How can a small binder satisfy a surface that mixes aromatic side chains, exposed backbone and charges of both signs? Nonpolar groups benefit from burial, while polar groups taken out of water need new partners. Here that surface belongs to an NmrA-like domain-containing protein, and the binder is a 71-residue minibinder. All structures and binding changes below are computed predictions, not observations.

Target sequence: MQPLNPAETRNVLVLGTGELGKSVLKSLVTLTAMKVSVMLRPVYENSHDTDKVELAEWLEKLGIEIIYGDAADDSTEALASQFSRFDTLVSCLGFAAGPGIQVKLTEAALQSSLVRYIPWQFGVDYDVIGYGSPQPLFDEQLDVRQMLRAQTRLQWQIISTGMFTSFLFEPALGVVDIENSTVRALGDWETAVTVTTPEDIGRLTARIVAEPVGDPIIFCAGDTVTYRQLANTVENLVGRTMRREQWSVPYLRTELANNPSDAMRKYRAVFAEGRGVAWKKEHTYNAAHGTQTSTIAQWAQQNL

Starting binder: MRFKYVKEVLRNEFHFDDDQIEKVREVLEKMFEGFDDETIVSYDDLERLIRILKEMGYELDSEFIINPMMF

Backbone model:
């Protein structure tokens, strides 16, 4: 097979068509000259289900090629064969298929002839958090990093973007509780969190895919705030004083110990520790490149 | 969590079809008065939904519904 000419159009395969995946797909098509493909499960082929038909029409309208495969059910070898048709793979597949999916996709990428792989790690700094955190799923993300670091053939990039901005306001998280006029700090008031909207993640990912930078770990931020700053922002937007409650690390660890399978308690506990969940916006890819991102205040003004 | 976002995750991440989504809606409607797409589904309500769906043969874990809303 002849090596690619530098002037030839590169191609990219995207996995996942949830909110993140759709944002990445749209941004790749609108902001780059790359040929964009997406993998859909075979159940989408010739489906009459309204939602599946609408997705296929949206993809076709954007000029996105559809290929068929199943990340969960297909063998690593079958996935690697599919991936070998492409220069770059961007995974937007989270843990919906269960634990182990991130390692499996990484194995398939490593067995393929891909030039570049961007695993699904649009999240926190797992290296700083370390193994054995309150959220066991983060250990798998560290395993993925170990696998990628153990070789030099496959180029890889990890785009760290924090929590979705909207999730900081999710009532089930308990940080912003408008109904009870309460803002709660995970950890303490100086604990910080980085958030980014899926729309900004899509745009940033498209830029990084099209014009790769040298760093394998790339930090992005819509906004980085302490819980004190968040409480001030919420009060300004709602126009009234809010109660301020602190959920200490010991308190959250006790709550998790009382119900270890509770997903929200796992996330509260790991974010409360404050390690690896925030980075300064001025030290990000988007700051270095002058790319605007939506702040927490801008998002909340439009969505509260 | 607004039901419309739970529905989006089930469709996009778990590939539920229209019939499966209707079954989810039917279960949730029995748990609320005046249920619609804007109804707030609590974490506890989601856990109850998952237990009912498991009895109907659907294997879901609330953590993997919440995960794509967060990342």
């Amino acid at each position: 097979m002849q090596p690619l000419n530098p002037a030839e159009t590169r191609n990219v395969l995207v996995l996942g068509t949830g909110e993140l995946g759709k944002s990445v797909l749209k941004s790749l098509v609108t902001l780059t000259a790359m040929k964009v493909s997406v993998m859909l499960r075979p159940v989408y082929e010739n489906s009459h289900d309204t939602d599946k038909v609408e997705l296929a029409e949206w993809l076709e309208k954007l000029g996105i090629e559809i290929i068929y495969g199943d990340a969960a059910d297909d063998s690593t070898e079958a996935l690697a064969s599919q991936f070998s048709r492409f220069d770059t793979l961007v995974s937007c597949l989270g843990f919906a298929a269960g634990p182990g999916i991130q390692v499996k996709l990484t194995e398939a990428a490593l067995q393929s002839s891909l030039v570049r792989y961007i695993p699904w790690q649009f999240g926190v700094d797992y290296d700083v958090i370390g193994y054995g955190s309150p959220q066991p799923l983060f250990d798998e993300q560290l395993d993925v990093r170990q696998m990628l670091r153990a070789q030099t053939r496959l180029q890889w990039q990890i785009i760290s973007t924090g929590m979705f901005t909207s999730f900081l306001f999710e009532p089930a998280l308990g940080v912003v509780d408008i109904e009870n006029s309460t803002v709660r700090a995970l950890g303490d008031w100086e604990t910080a969190v980085t958030v980014t909207t899926p729309e900004d993640i899509g745009r940033l990912t498209a830029r990084i895919v099209a014009e790769p930078v040298g760093d394998p770990i790339i930090f992005c931020a819509g906004d980085t705030v302490t819980y004190r700053q968040l409480a001030n922002t919420v009060e300004n937007l709602v126009g009234r004083t809010m109660r301020r409650e602190q959920w200490s690390v010991p308190y959250l660890r006790t709550e998790l110990a009382n119900n270890p399978s509770d997903a929200m308690r796992k996330y509260r506990a790991v974010f409360a520790e404050g390690r690896g969940v925030a980075w300064k916006k001025e030290h990000t890819y988007n700051a270095a490149h002058g790319t605007q991102t939506s702040t927490i205040a801008q998002w909340a003004q439009q969505n509260l | 969590m607004r039901f419309k976002y739970v529905k989006e995750v089930l469709r996009n991440e778990f590939h539920f079809d229209d019939d499966q989504i209707e079954k989810v809606r039917e279960v949730l409607e029995k748990m609320f008065e005046g249920f619609d797409d804007e109804t707030i589904v609590s974490y506890d309500d989601l856990e109850r939904l998952i237990r009912i769906l498991k009895e109907m043969g659907y294997e879901l874990d609330s953590e993997f519904i919440i995960n794509p809303m967060m990342f």

Each variant is compared with the parent sequence, the best design so far, and its changes carry forward only if it becomes the new parent.

What does M1I/I66A/F71A do to the starting binder? It is predicted to destabilize the complex greatly. In the parent, binder M1 touches target E170, I66 rests against target F167 and M264, and F71 sits among target W120, V124, F138 and their neighbours. The variant cannot be placed reliably. Lost nonpolar bulk is a plausible cause, though no single change is isolated.

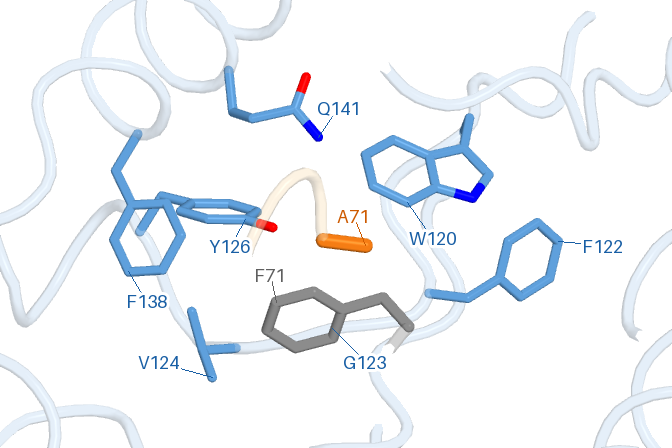
F71A, overlaid on the parent's pose near target W120, V124 and F138, with the old side chain gray, the new one orange and target residues blue. Here and below, any dashes link polar atoms that lie close in one sampled model; a bond that most other predictions lack is treated as absent in the text.

How does E8D, in binder helix 1, fare? It is predicted to improve binding and becomes the parent sequence. Neither glutamate nor the shorter aspartate holds a steady contact with the target here, so the contacts do not explain the gain.

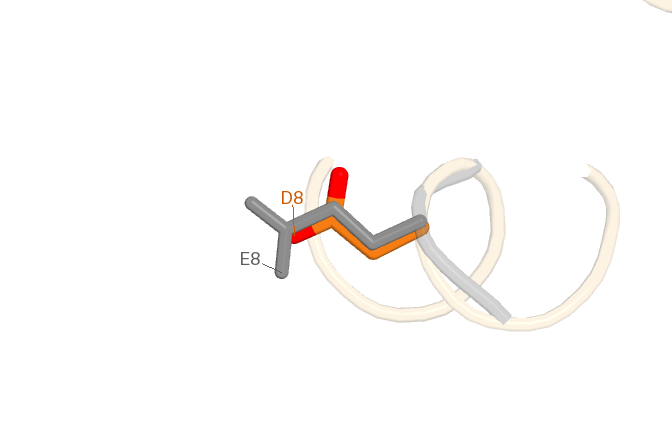
E8D, with no target residue near enough to draw.

What follows from M69I/F71Y? The pair is predicted to impair binding severely, and its position on the target is uncertain. Binder M69 originally lies against target F167. Branched isoleucine may suit helix 4 poorly, or tyrosine's hydroxyl may be costly to bury in the largely nonpolar pocket around binder F71.

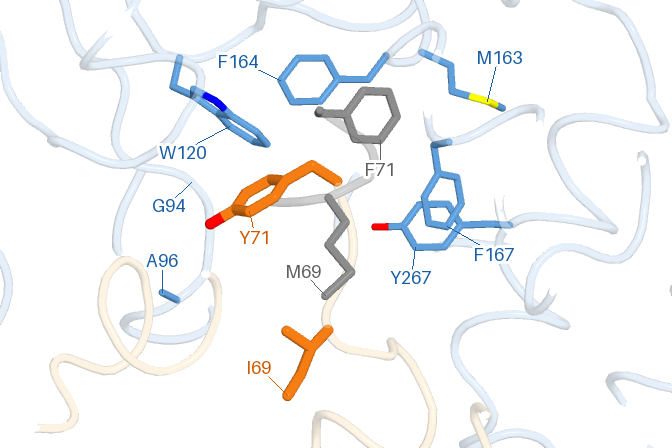
M69I/F71Y, overlaid on the parent's pose near target W120, M163, F167 and Y267.

What about H15R/F64L/P68N? This variant is predicted to stabilize the complex and becomes the parent. Binder H15 touches target R41, Y44 and K52, whereas R15 forms salt bridges with target D70 and D73, perhaps outweighing repulsion from target R41. Binder L64 keeps target F95 and L137 but loses G98 and P99, and position 68 still only grazes target F164. The whole binder also shifts, and no change can take sole credit.

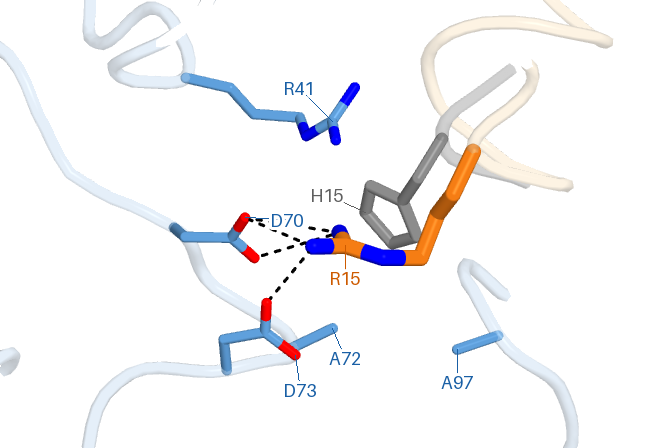
H15R near target R41, D70 and D73, with the old binder overlaid on the new pose.

Does S42T, in a binder loop, matter? It is predicted to impair binding. Both serine and threonine merely brush target E170, and although contacts appear elsewhere, they offer no clear explanation.

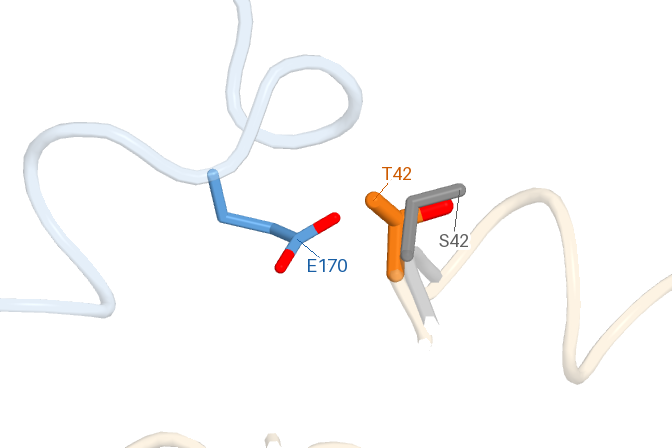
S42T beside target E170.

How does the complex respond to D18W/D44E? Strong destabilization is predicted. Binder D18, in helix 2, forms a salt bridge with target K52, while W18 lies against target V43, Y44 and S47. Binder position 44 loses its faint contact with target E170 and A172. The new nonpolar contact may not repay the lost charge pair, though either change could contribute.

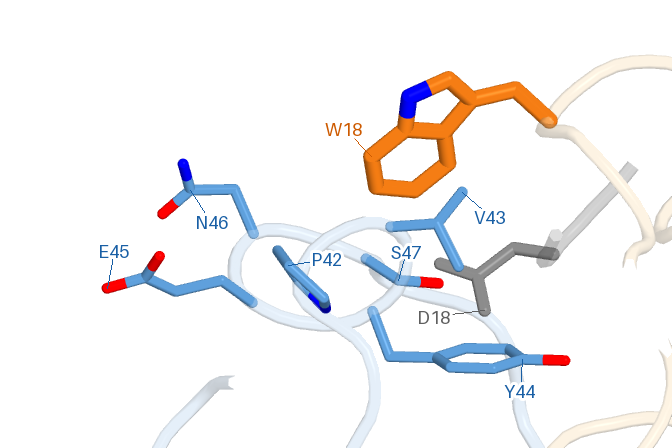
D18W near target V43, Y44 and S47, with the old binder overlaid on the new pose.

What is the effect of Y43F/N68D/F71M? It is predicted to impair binding greatly. Binder F43 keeps tyrosine's contacts, and D68 only skims the target. Binder M71 retains target W120, V124 and F138 and reaches F271, but loses G123, G162 and M163. A flexible chain may fill this pocket less well than a flat ring, although the other changes cloud that inference.

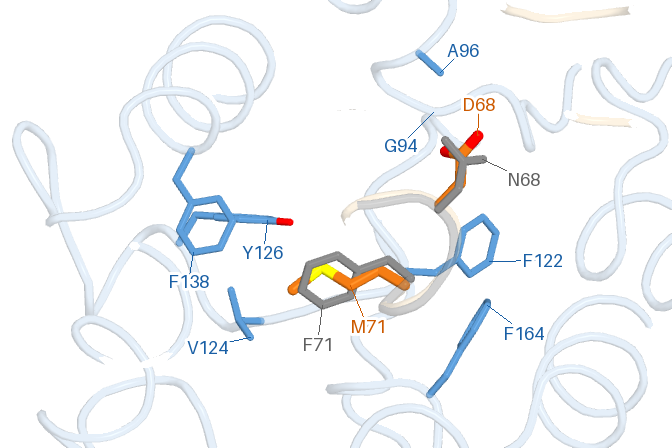
F71M and N68D near target A96, V124, F138 and F164.

What happens when R11E reverses a charge on helix 1? The change is predicted to destabilize the complex sharply. Binder R11 forms salt bridges with target D49 and D51. E11 instead pairs with target K52 and hydrogen-bonds to target Y44, but sits near the negative D49. In this parent, that appears to be a poor exchange.

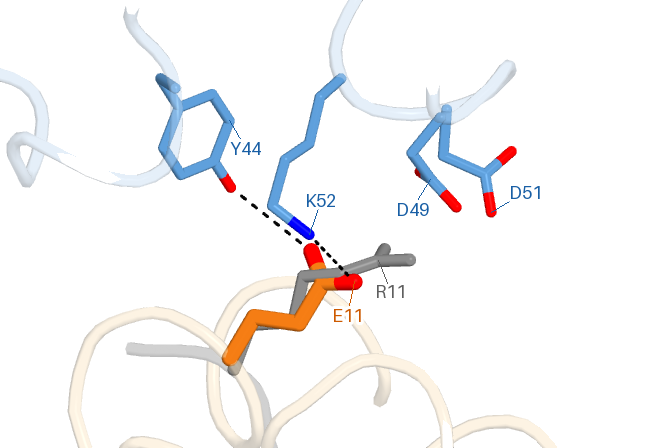
R11E among target Y44, D49, D51 and K52.

And the neutral replacement R11Q? It too is predicted to impair binding severely. Glutamine preserves the backbone hydrogen bond with target R41 but loses the salt bridges. Since it adds no repulsion, arginine's own contacts seem valuable in this parent.

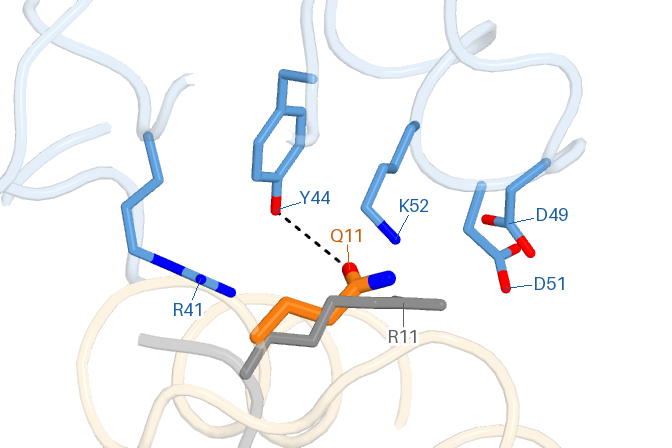
R11Q among target R41, Y44, D49, D51 and K52.

What does L46I/N67G bring? The pair is predicted to improve binding and becomes the parent sequence. Binder position 46 has no steady target contact before or after. Binder N67 touches target F95 and hydrogen-bonds to Y267, whereas G67 hardly reaches either. Elsewhere, binder D8 trades a salt bridge with target K22 for hydrogen bonds to target T17 and the G18 backbone, and binder Y5 also meets G18. The benefit may therefore be indirect, and it could come from either change.

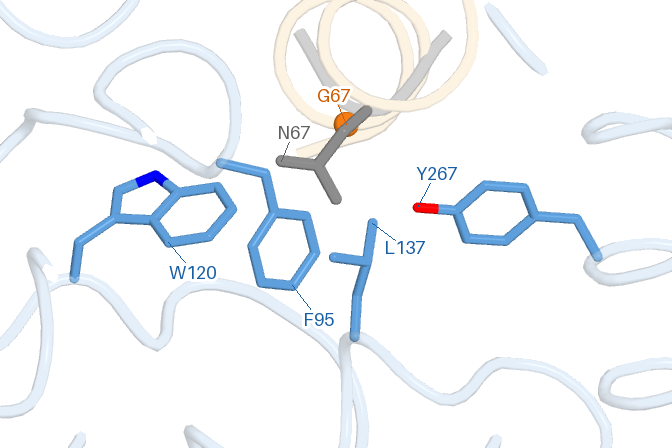
N67G near target F95, W120, L137 and Y267.

How does R2K/F3Y/R11E compare? Predicted binding is essentially unchanged, and the parent stays. Binder positions 2 and 3 make no lasting target contact in either form, while E11 again swaps salt bridges with target D49 and D51 for one with K52. The cost of losing arginine thus seems to depend on context, either the accompanying changes or the newer parent, and the contacts do not say which.

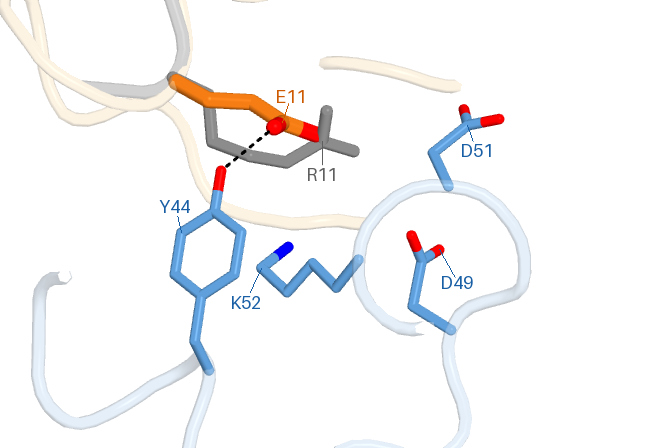
R11E beside target Y44, D49, D51 and K52.

What comes of Y43N, in helix 3? It is predicted to destabilize the complex greatly. Binder Y43 lies across target E170, A172 and M264. Asparagine still touches A172 and hydrogen-bonds to E170, but no longer reaches M264. Binder helix 4 gains contacts while helix 1 loses some, suggesting that the large ring helps seat the binder.

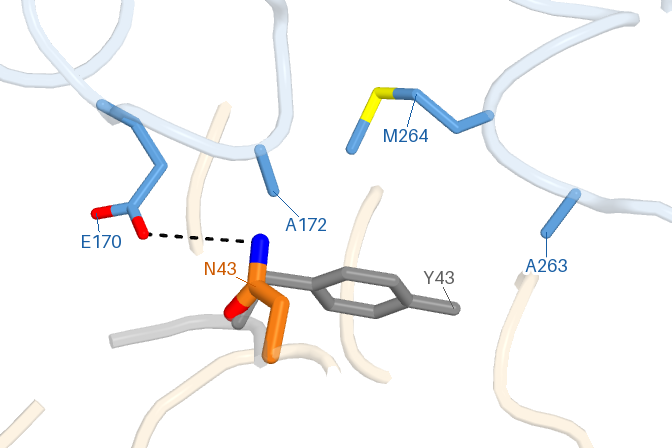
Y43N near target E170, A172, A263 and M264.

Where does Y5F/R11M lead? The variant is predicted to impair binding heavily. Binder F5 keeps target E19 but loses G18. Binder M11 only grazes target Y44 and D51, without arginine's salt bridges or backbone hydrogen bond. Chain length alone seems insufficient at this charged patch, though Y5F may share the blame.

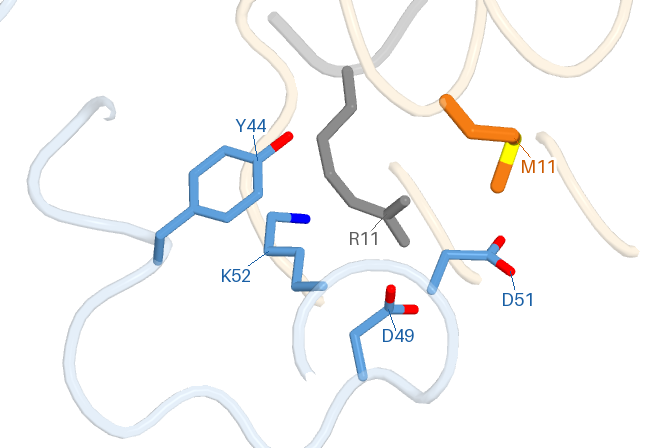
R11M among target Y44, D49, D51 and K52.

What does S42T do in the current parent? This time it is predicted to leave stability about the same, and it is not kept. Threonine adds a glancing contact with target P171 to that with E170, too little to explain why the two parents respond differently.

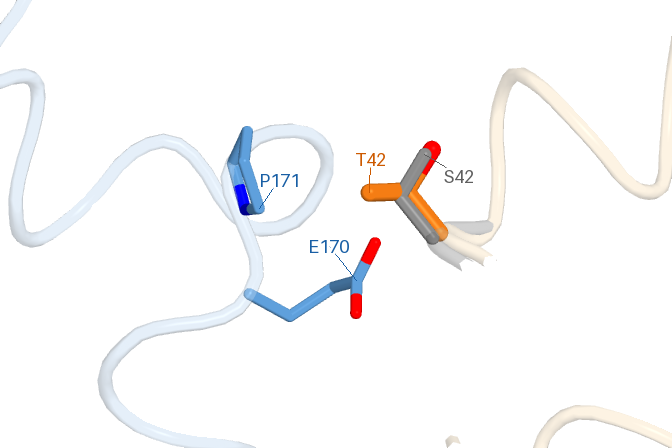
S42T beside target E170 and P171.

How does S42Q/Y43L/M69L fare? It is predicted to destabilize the complex strongly. Binder Q42 stays peripheral, and L69 retains target F167. Binder L43 keeps target A172 and its backbone hydrogen bond with E170, and gains F167, but no longer lies against E170 or M264. Binder Y5 and D8 also lose their hold on target G18. This again suggests a role for the ring at 43, without isolating it.

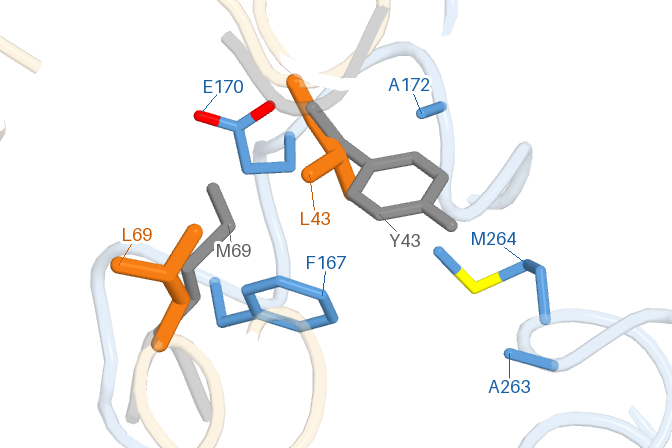
Y43L and M69L near target F167, E170, A172 and M264.

The best design overall carries E8D/H15R/L46I/F64L/N67G/P68N. It is predicted to bind far better than the starting binder, with a confidently modelled interface.

Final binder: MRFKYVKDVLRNEFRFDDDQIEKVREVLEKMFEGFDDETIVSYDDIERLIRILKEMGYELDSELIIGNMMF

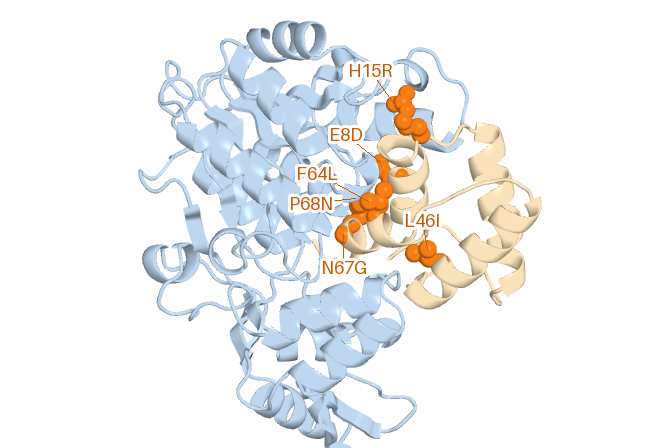
The final complex, with the target pale blue, the binder pale orange and side chains that differ from the start as orange spheres.

What does this target want from a binder? The predictions favor a nonpolar C-terminal end, with binder F71 among target W120, V124 and F138, supported by L64, I66, M69 and M70. Every variant replacing F71 fares much worse, although each also carries other changes. At binder position 43, they favor a large ring spanning target E170, A172 and M264.

On the polar surface, the favored design matches local charges and hydrogen-bond partners. Binder R15 meets target D70 and D73, binder D8 meets target T17 and G18, and binder R11 meets target D49 and D51, though glutamate at 11 is tolerated in one combination. Binder position 67 can be as small as glycine, at least alongside I46. The predictions argue against a neutral residue at 11, a small polar one at 43 and, more tentatively, giving up the acid at 18 or the phenylalanine at 71.